Side-chain variants of an antibody Fv designed against RsfS

The target was ribosomal silencing factor RsfS from Flavobacteriales, a member of a family that keeps the ribosomal subunits from joining. The site considered here combined β-strands with adjoining loops and helices, and presented aromatic, aliphatic and charged side chains. All structures and binding effects described below were predicted by computation, and none was measured.

Target sequence: MNPITPPPTEALTQAIVEGLDSLKAHDIVSLDLRPLTHAIASTFVIASGTSRTQVEALARSVEATTTTTLNERPWGVHGLRGGEWVILDYSDVVVHIFHDESRAHYALEELWGDAPAQHHKAQENA

Starting Fv sequence: VH: EVQLVQSGAEVKKPGASVKVSCKASGYTFTDNNMHWVRQAPGQGLEWIGGIDPDSGVTKYRRKFQGRVTMTADTSTSTVYMELSSLRSEDTAVYYCTRLLFENFVFFFDYWGQGTLVTVSS VL: DVQVTQSPSSLSASVGDRVTITCRSSQSIKNPLGLRFLSWYLHKPGKAPQLLIYGTSTRASGVPDRFSGSGSGTDFTLTISSLQPEDFATYYCLQIELLLSTFGQGTKVEIK

The two are predicted to dock like this:
């Protein structure tokens, strides 16, 4: 048994990215908001889907993955039926899943441009 | 059209519990969180908490933590709020209200008619 | 917890007056995208609250254009440009954060 665990935010972020990647989300970015004085969350995770159906499926995959691996569930899921922009609110980590057209319109990473960002590359299986 | 219909007025003694229902219609019940707000006589509006009816996850204002329980029944499209260990200052009109998220903005768009809970010895 | 304070707690005004109500949050609202937006509600005794303004400045459907909202950071304002008889009521601001919702204590607008 490994008694050292990553910080709760890192573990949660990793599970979220895994859920997004498993259904082929693209442009997955995490923003570290902790350096910012007035941020309401520690981390944003932002990703895109190519259709409203994929955006909905991505959101459900994230929730399933965090539940299965960490027993963590979001306190709020918003925008799911519209498929334009879905928010999964884990309090300290907030997930934003956009349909491609909506992401360009709302440009969250530009609005939080001072936050350190990590771009997550899709994994491929042979 | 969206409607939120609450259960009728209640009279309770101190130390008892009350369970207020809110039946939703006119929209997909699991699409929106449901919140509860109260107003005691001569006082302002006070947020109590909310529930995501799809997941069952709740969030309560700290003042009510430990005394309030919110539940949802998707088969009847009904949210319940139970407040225990009632005191006279819990006398209030209790409202359910729907949280809407639209164009990046959260707000309460529809409200129930209110349920008067009176706590008296 | 975020604290939200309205000013004034009450005011007296005449039909036709311009009325301004302010709301101050104890914490800065830095997210312009709706995660921490402020809304305004009208409340009359015996009736459910009525949404007036959401997203700081957007009027709800059916709300007259004499109602306007503005603000940023910690300071927000509701303005009624020409008070009408039906506008005598108590007004509440509401801040919705991802973690909680907090009402201001209310501003009662009474006939002078």
């Amino acid at each position: 048994m490994n008694p050292i665990t990553p910080p709760p935010t890192e573990a949660l972020t990793q599970a979220i990215v895994e859920g997004l990647d498993s259904l082929k989300a693209h442009d997955i970015v995490s923003l570290d908001l902790r350096p910012l004085t007035h941020a309401i969350a520690s981390t944003f995770v932002i990703a895109s889907g190519t259709s409203r159906t994929q955006v909905e499926a991505l959101a459900r995959s994230v929730e399933a993955t965090t539940t299965t691996t960490l027993n963590e569930r979001p306190w709020g899921v918003h925008g799911l039926r519209g498929g334009e922009w879905v928010i999964l609110d884990y309090s300290d980590v907030v997930v934003h899943i956009f349909h491609d057209e909506s992401r360009a319109h709302y440009a969250l990473e530009e609005l939080w441009g001072d936050a350190p960002a990590q771009h997550h590359k899709a994994q491929e299986n042979a | 059209e969206v409607q939120l219909v609450q259960s009728g007025a209640e009279v309770k003694k101190p130390g008892a519990s009350v369970k207020v229902s809110c039946k939703a219609s006119g929209y997909t019940f699991t699409d929106n969180n449901m919140h509860w707000v109260r107003q005691a006589p001569g006082q302002g509006l006070e947020w109590i908490g909310g529930i995501d009816p799809d997941s069952g996850v709740t969030k309560y204002r700290r003042k009510f933590q430990g005394r309030v329980t919110m539940t949802a029944d998707t088969s009847t499209s009904t949210v319940y709020m139970e407040l225990s260990s009632l005191r006279s200052e819990d006398t209030a009109v209790y409202y359910c209200t729907r949280l809407l998220f639209e164009n990046f903005v959260f707000f309460f768009d529809y409200w129930g008619q209110g349920t008067l809970v009176t706590v008296s010895s | 917890d975020v604290q939200v304070t309205q000013s004034p707690s009450s005011l007296s005004a005449s039909v036709g007056d311009r009325v301004t109500i302010t709301c101050r949050s104890s914490q800065s609202i830095k997210n312009p995208l709706g995660l921490r937006f402020l809304s305004w509600y009208l409340h009359k005794p015996g009736k459910a609250p009525q949404l007036l303004i959401y997203g700081t400045s957007t009027r709800a459907s059916g709300v007259p254009d004499r109602f306007s909202g503005s603000g940023s950071g910690t300071d927000f304002t509701l303005t009624i440009s020409s008070l009408q008889p039906e506008d005598f009521a108590t007004y509440y601001c509401l801040q919705i954060e991802l973690l909680l919702s907090t009402f201001g204590q209310g501003t009662k607008v009474e006939i002078k």

Binder residues are marked HC (heavy chain) or LC (light chain). Numbering is sequential along each chain and follows no antibody convention. Each variant was compared with the reference, meaning the best design up to that point. The first reference was the starting Fv, which could not be placed reliably on the target.

HC Ser55Asp put a carboxylate in place of a CDR-H2 hydroxyl whose partners were unknown. The edit was predicted to disfavor complex formation and was dropped. The variant had no dependable pose either, so a penalty for the added charge or size remained a conjecture.

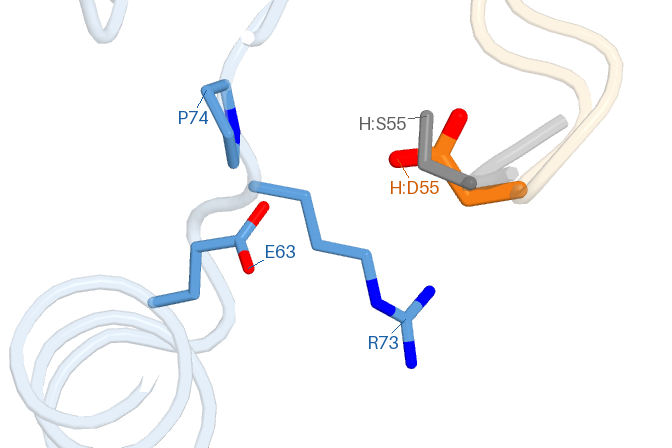
HC Ser55Asp with target Glu63, Arg73 and Pro74, showing the old side chain in gray, the new one in orange and target residues in blue. Each close-up shows one of several predicted models, with close polar atoms joined by dashes; the text counts only contacts that most of the models share.

HC Lys59Tyr replaced a flexible, positively charged CDR-H2 residue that had no assignable contacts. Following this edit, the target was expected to be bound worse than by the reference, and the lysine stayed. Lost charge or a poorly accommodated ring might have been responsible, but the model was too uncertain to tell.

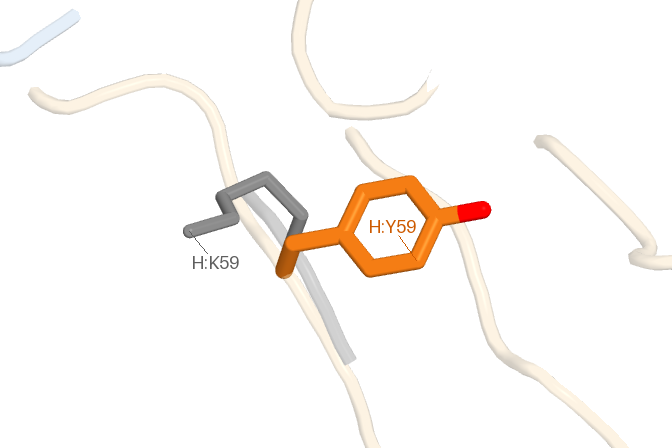
HC Lys59Tyr, with the old binder laid onto the new pose and no target residue near enough to draw.

HC Asn33Gly removed a CDR-H1 amide whose surroundings were likewise undefined. Predicted binding was impaired, and the edit was discarded. No reliable contacts emerged. Glycine offers no side-chain hydrogen bonds and makes a loop more flexible, either of which could have been costly.

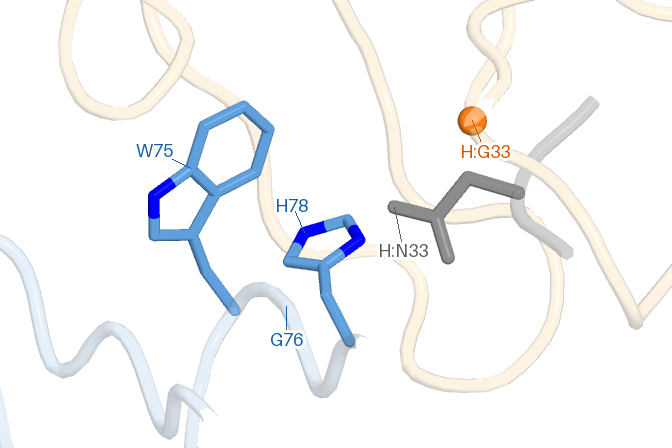
HC Asn33Gly with target Trp75, Gly76 and His78.

LC Ser28Arg + LC Leu35Arg added two positive charges to CDR-L1, at positions without established partners. The modelled hold on the target was essentially unchanged, and the reference was retained. The pose remained unsettled, and two neutral edits could not be distinguished from two that offset each other.

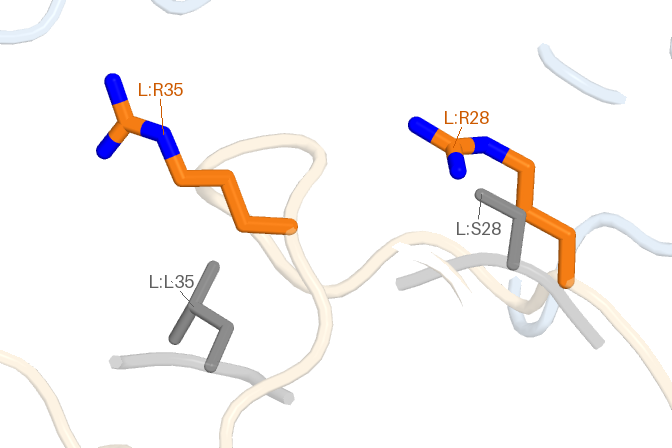
LC Ser28Arg + LC Leu35Arg, with the old binder laid onto the new pose and no target residue within drawing range.

HC Asn33Ser + HC Phe106Thr introduced small hydroxyl-bearing residues into CDR-H1 and CDR-H3, where neither original residue had defined contacts. The pair seemed to hurt computed binding and was not kept. Loss of the amide, the hydrophobic ring or both may have mattered, but no trustworthy structure was available to separate them.

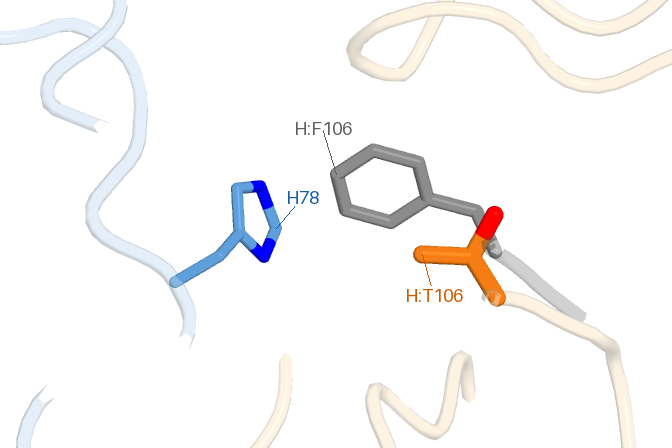
The HC Phe106Thr edit with target His78.

HC Phe101Ile exchanged a CDR-H3 ring of undetermined packing for a β-branched aliphatic group. By prediction, this likely disfavored complex formation, so the phenylalanine remained. Contacts could not be assigned, but the result suggested that hydrophobicity alone was insufficient here.

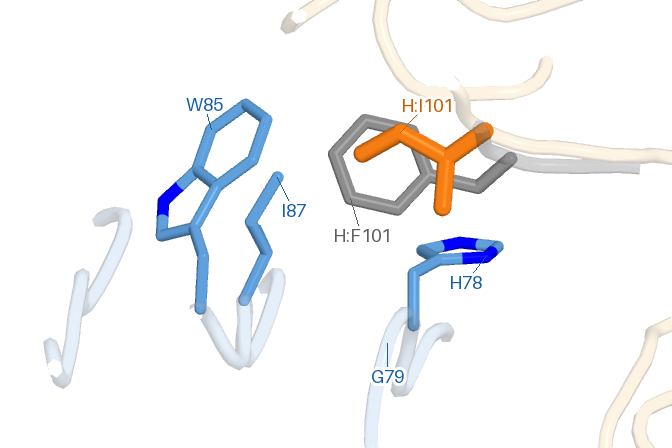
HC Phe101Ile with target His78, Gly79, Trp85 and Ile87.

HC Phe101Leu replaced the same ring with a side chain that branches farther from the backbone. The target was predicted to be bound worse than by the reference, and the variant, also lacking a settled pose, was set aside. Because leucine and isoleucine both fell short, loss of the broad aromatic face was a likelier cause than β-branching.

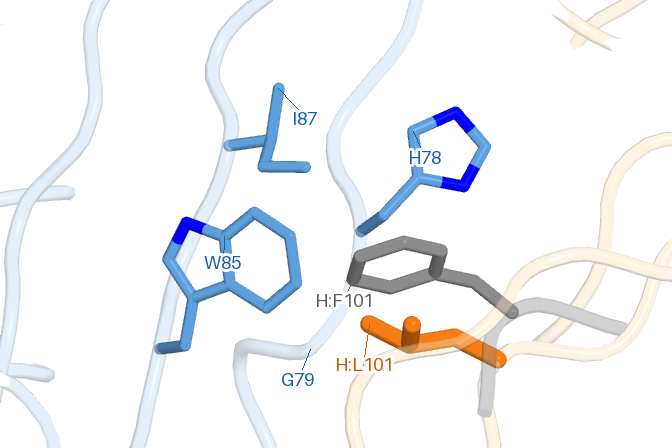
HC Phe101Leu with target His78, Gly79, Trp85 and Ile87.

HC Phe106Gln substituted a polar amide for a CDR-H3 ring with no known partner. Modelled binding was impaired, and the reference stood. The geometry was again unreliable, although this and the threonine-containing variant were both consistent with a preference for a nonpolar residue.

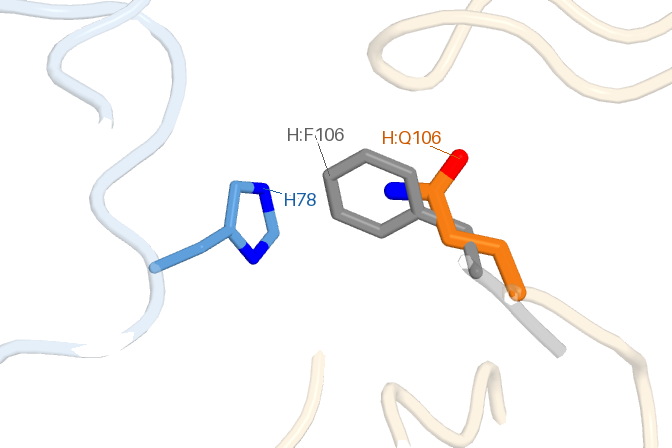
HC Phe106Gln with target His78.

HC Asp52Asn neutralized a CDR-H2 carboxylate of unknown contacts while preserving its shape. With this edit, the predicted hold on the target tightened, and the variant became the reference. The Fv now adopted a credible pose, in which HC Asn52 hydrogen-bonded to the backbone of target Pro74 and Trp75 and rested against Trp75. An amide can donate hydrogen bonds to backbone carbonyls, whereas a charged aspartate cannot and is costly to bury, which plausibly explained the gain.

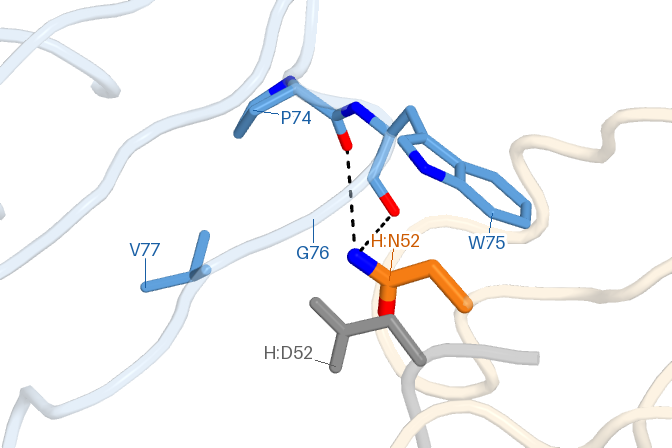
HC Asp52Asn with target Pro74, Trp75, Gly76 and Val77.

HC Thr58Arg lengthened and charged a CDR-H2 residue that only grazed target Trp75. The edit seemed not to matter for predicted binding and was not carried forward. The arginine made equally marginal contact, suggesting that this side chain contributed little to the interface. Elsewhere, LC Pro32 shifted from target Phe44 to Trp85, His96 and Leu108 with no evident net benefit.

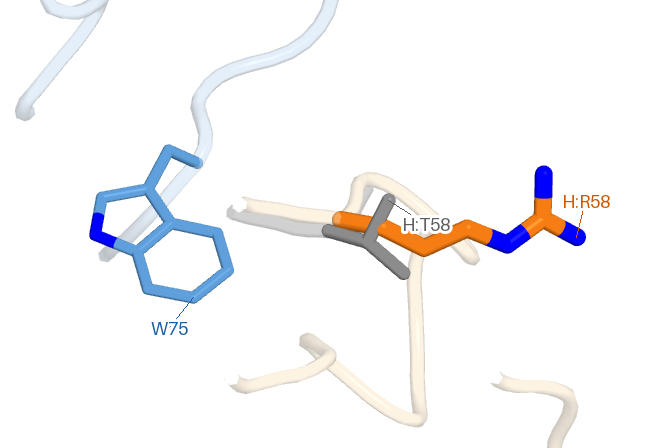
HC Thr58Arg with target Trp75.

HC Asp54Gly removed a CDR-H2 carboxylate that formed a salt bridge with target Arg73 but also lay near the like charge of target Glu63. It was predicted to leave complex formation largely unaffected, and the aspartate was retained. The glycine scarcely reached Arg73, so the lost attraction and the relieved repulsion may have cancelled. Other changes were also mixed. HC Lys59 gained a salt bridge with target Asp89 and HC Phe104 met target Glu84, while HC Asp31 lost its packing against target Arg81 and LC Pro32 its backbone hydrogen bond to target Trp112.

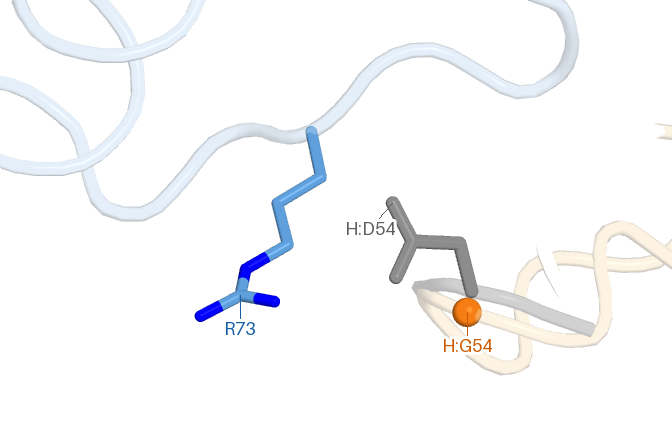
HC Asp54Gly with target Arg73.

LC Asn31Met placed a longer, nonpolar side chain at a CDR-L1 position that brushed target Trp112. The target was expected to be bound about as well as by the reference, which was kept. The methionine made only slight contact with target Leu111, apparently finding no pocket to fill. LC Leu33 gained packing against target Tyr106, but the hydrogen bond from the LC Pro32 backbone to target Trp112 disappeared.

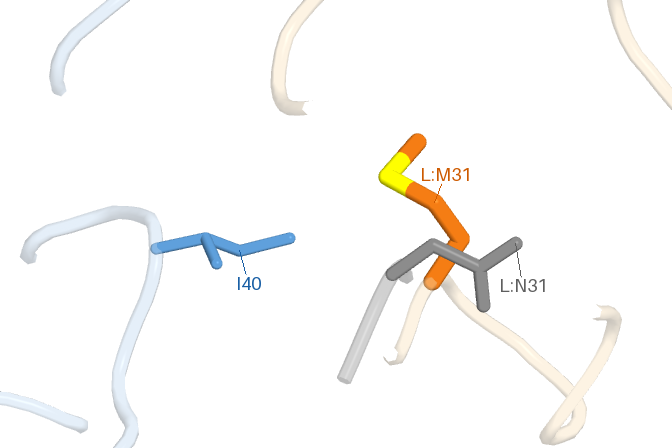
LC Asn31Met with target Ile40.

LC Leu99Thr made a CDR-L3 residue smaller and more polar where it had packed against target Ile40 and Ser91. Predicted binding was improved, and this variant became the reference. The threonine only skimmed target Ile40 and Trp75. LC Gln27 gained contact with target His38, while HC Asp31 lost its packing against target Arg81 and LC Pro32 its hydrogen bond to target Trp112. These contacts did not clearly explain the gain, although a smaller residue may have let the light chain settle more comfortably.

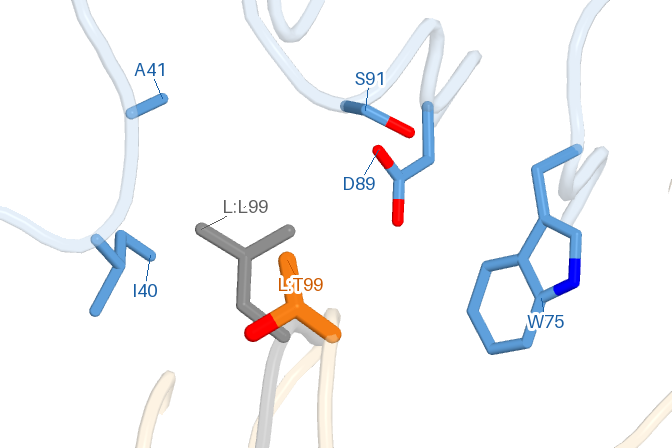
LC Leu99Thr with target Ile40, Ala41, Trp75, Asp89 and Ser91.

HC Phe104Gly + HC Phe106Leu removed two CDR-H3 rings, the first lying against target Trp85 and Tyr106 and the second against target His78 and Ile87. The pair seemed to help computed binding and was adopted. HC Gly104 had little contact with target Trp85, whereas HC Leu106 still packed against target His78. LC Leu35 and LC Arg36 newly met target His96 and Ile40, respectively, and the LC Leu98 backbone gained a hydrogen bond to target Trp75. A less bulky CDR-H3 may have allowed the light chain closer while keeping HC position 106 nonpolar, but neither edit could be credited alone.

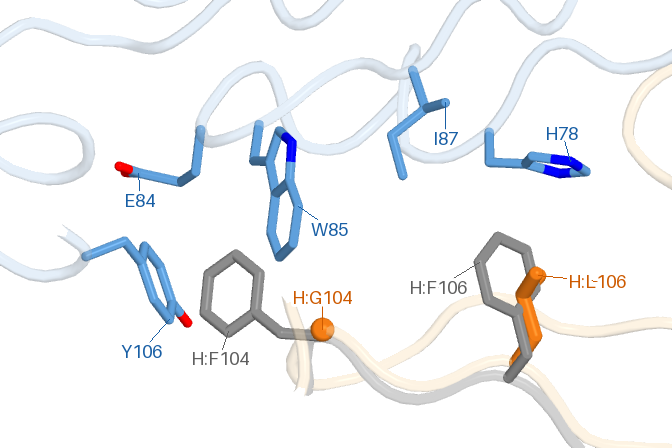
HC Phe104Gly + HC Phe106Leu with target His78, Glu84, Trp85, Ile87 and Tyr106.

The best design overall carried HC Asp52Asn + HC Phe104Gly + HC Phe106Leu + LC Leu99Thr. It ranked far above the starting Fv in predicted binding, and its interface was modelled with moderate confidence.

Final Fv sequence: VH: EVQLVQSGAEVKKPGASVKVSCKASGYTFTDNNMHWVRQAPGQGLEWIGGINPDSGVTKYRRKFQGRVTMTADTSTSTVYMELSSLRSEDTAVYYCTRLLFENGVLFFDYWGQGTLVTVSS VL: DVQVTQSPSSLSASVGDRVTITCRSSQSIKNPLGLRFLSWYLHKPGKAPQLLIYGTSTRASGVPDRFSGSGSGTDFTLTISSLQPEDFATYYCLQIELTLSTFGQGTKVEIK

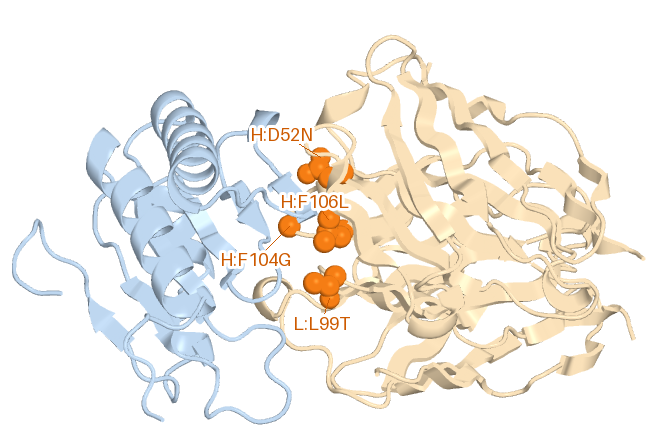
The whole final complex, with the target in pale blue, the binder in pale orange and side chains that differ from the start as orange spheres.

Taken together, the predictions favored a binder that surrounded target Trp75 and hydrogen-bonded to the nearby backbone. The clearest preference was for a neutral amide over a carboxylate at HC position 52. In the final model, HC Asn33 and HC Ser55 also bonded to this backbone, while HC His35, Val57 and Lys59 packed against the tryptophan and the lysine bonded to target Ser91. These roles offered a possible reason to avoid glycine at HC position 33, aspartate at 55 and tyrosine at 59.

In CDR-H3, the predictions favored an aromatic ring over aliphatic residues at HC position 101, where phenylalanine covered target His78, Gly79, Trp85 and Ile87. They also favored glycine at HC position 104 paired with leucine at 106, and disfavored polar glutamine at the latter. On the light chain, threonine was preferred to leucine at position 99, beside target Ser91. LC Leu35 lay against target Ile40, Phe44 and His96, and LC Leu98 against target Asp89 and Val94, although neither leucine was shown to be required. Edits at HC positions 54 and 58 and LC position 31 made little difference. The favored binder thus offered hydrogen-bond donors to the backbone at target Pro74 and Trp75, kept a central aromatic residue in CDR-H3, and avoided excess bulk elsewhere in that loop and at LC position 99.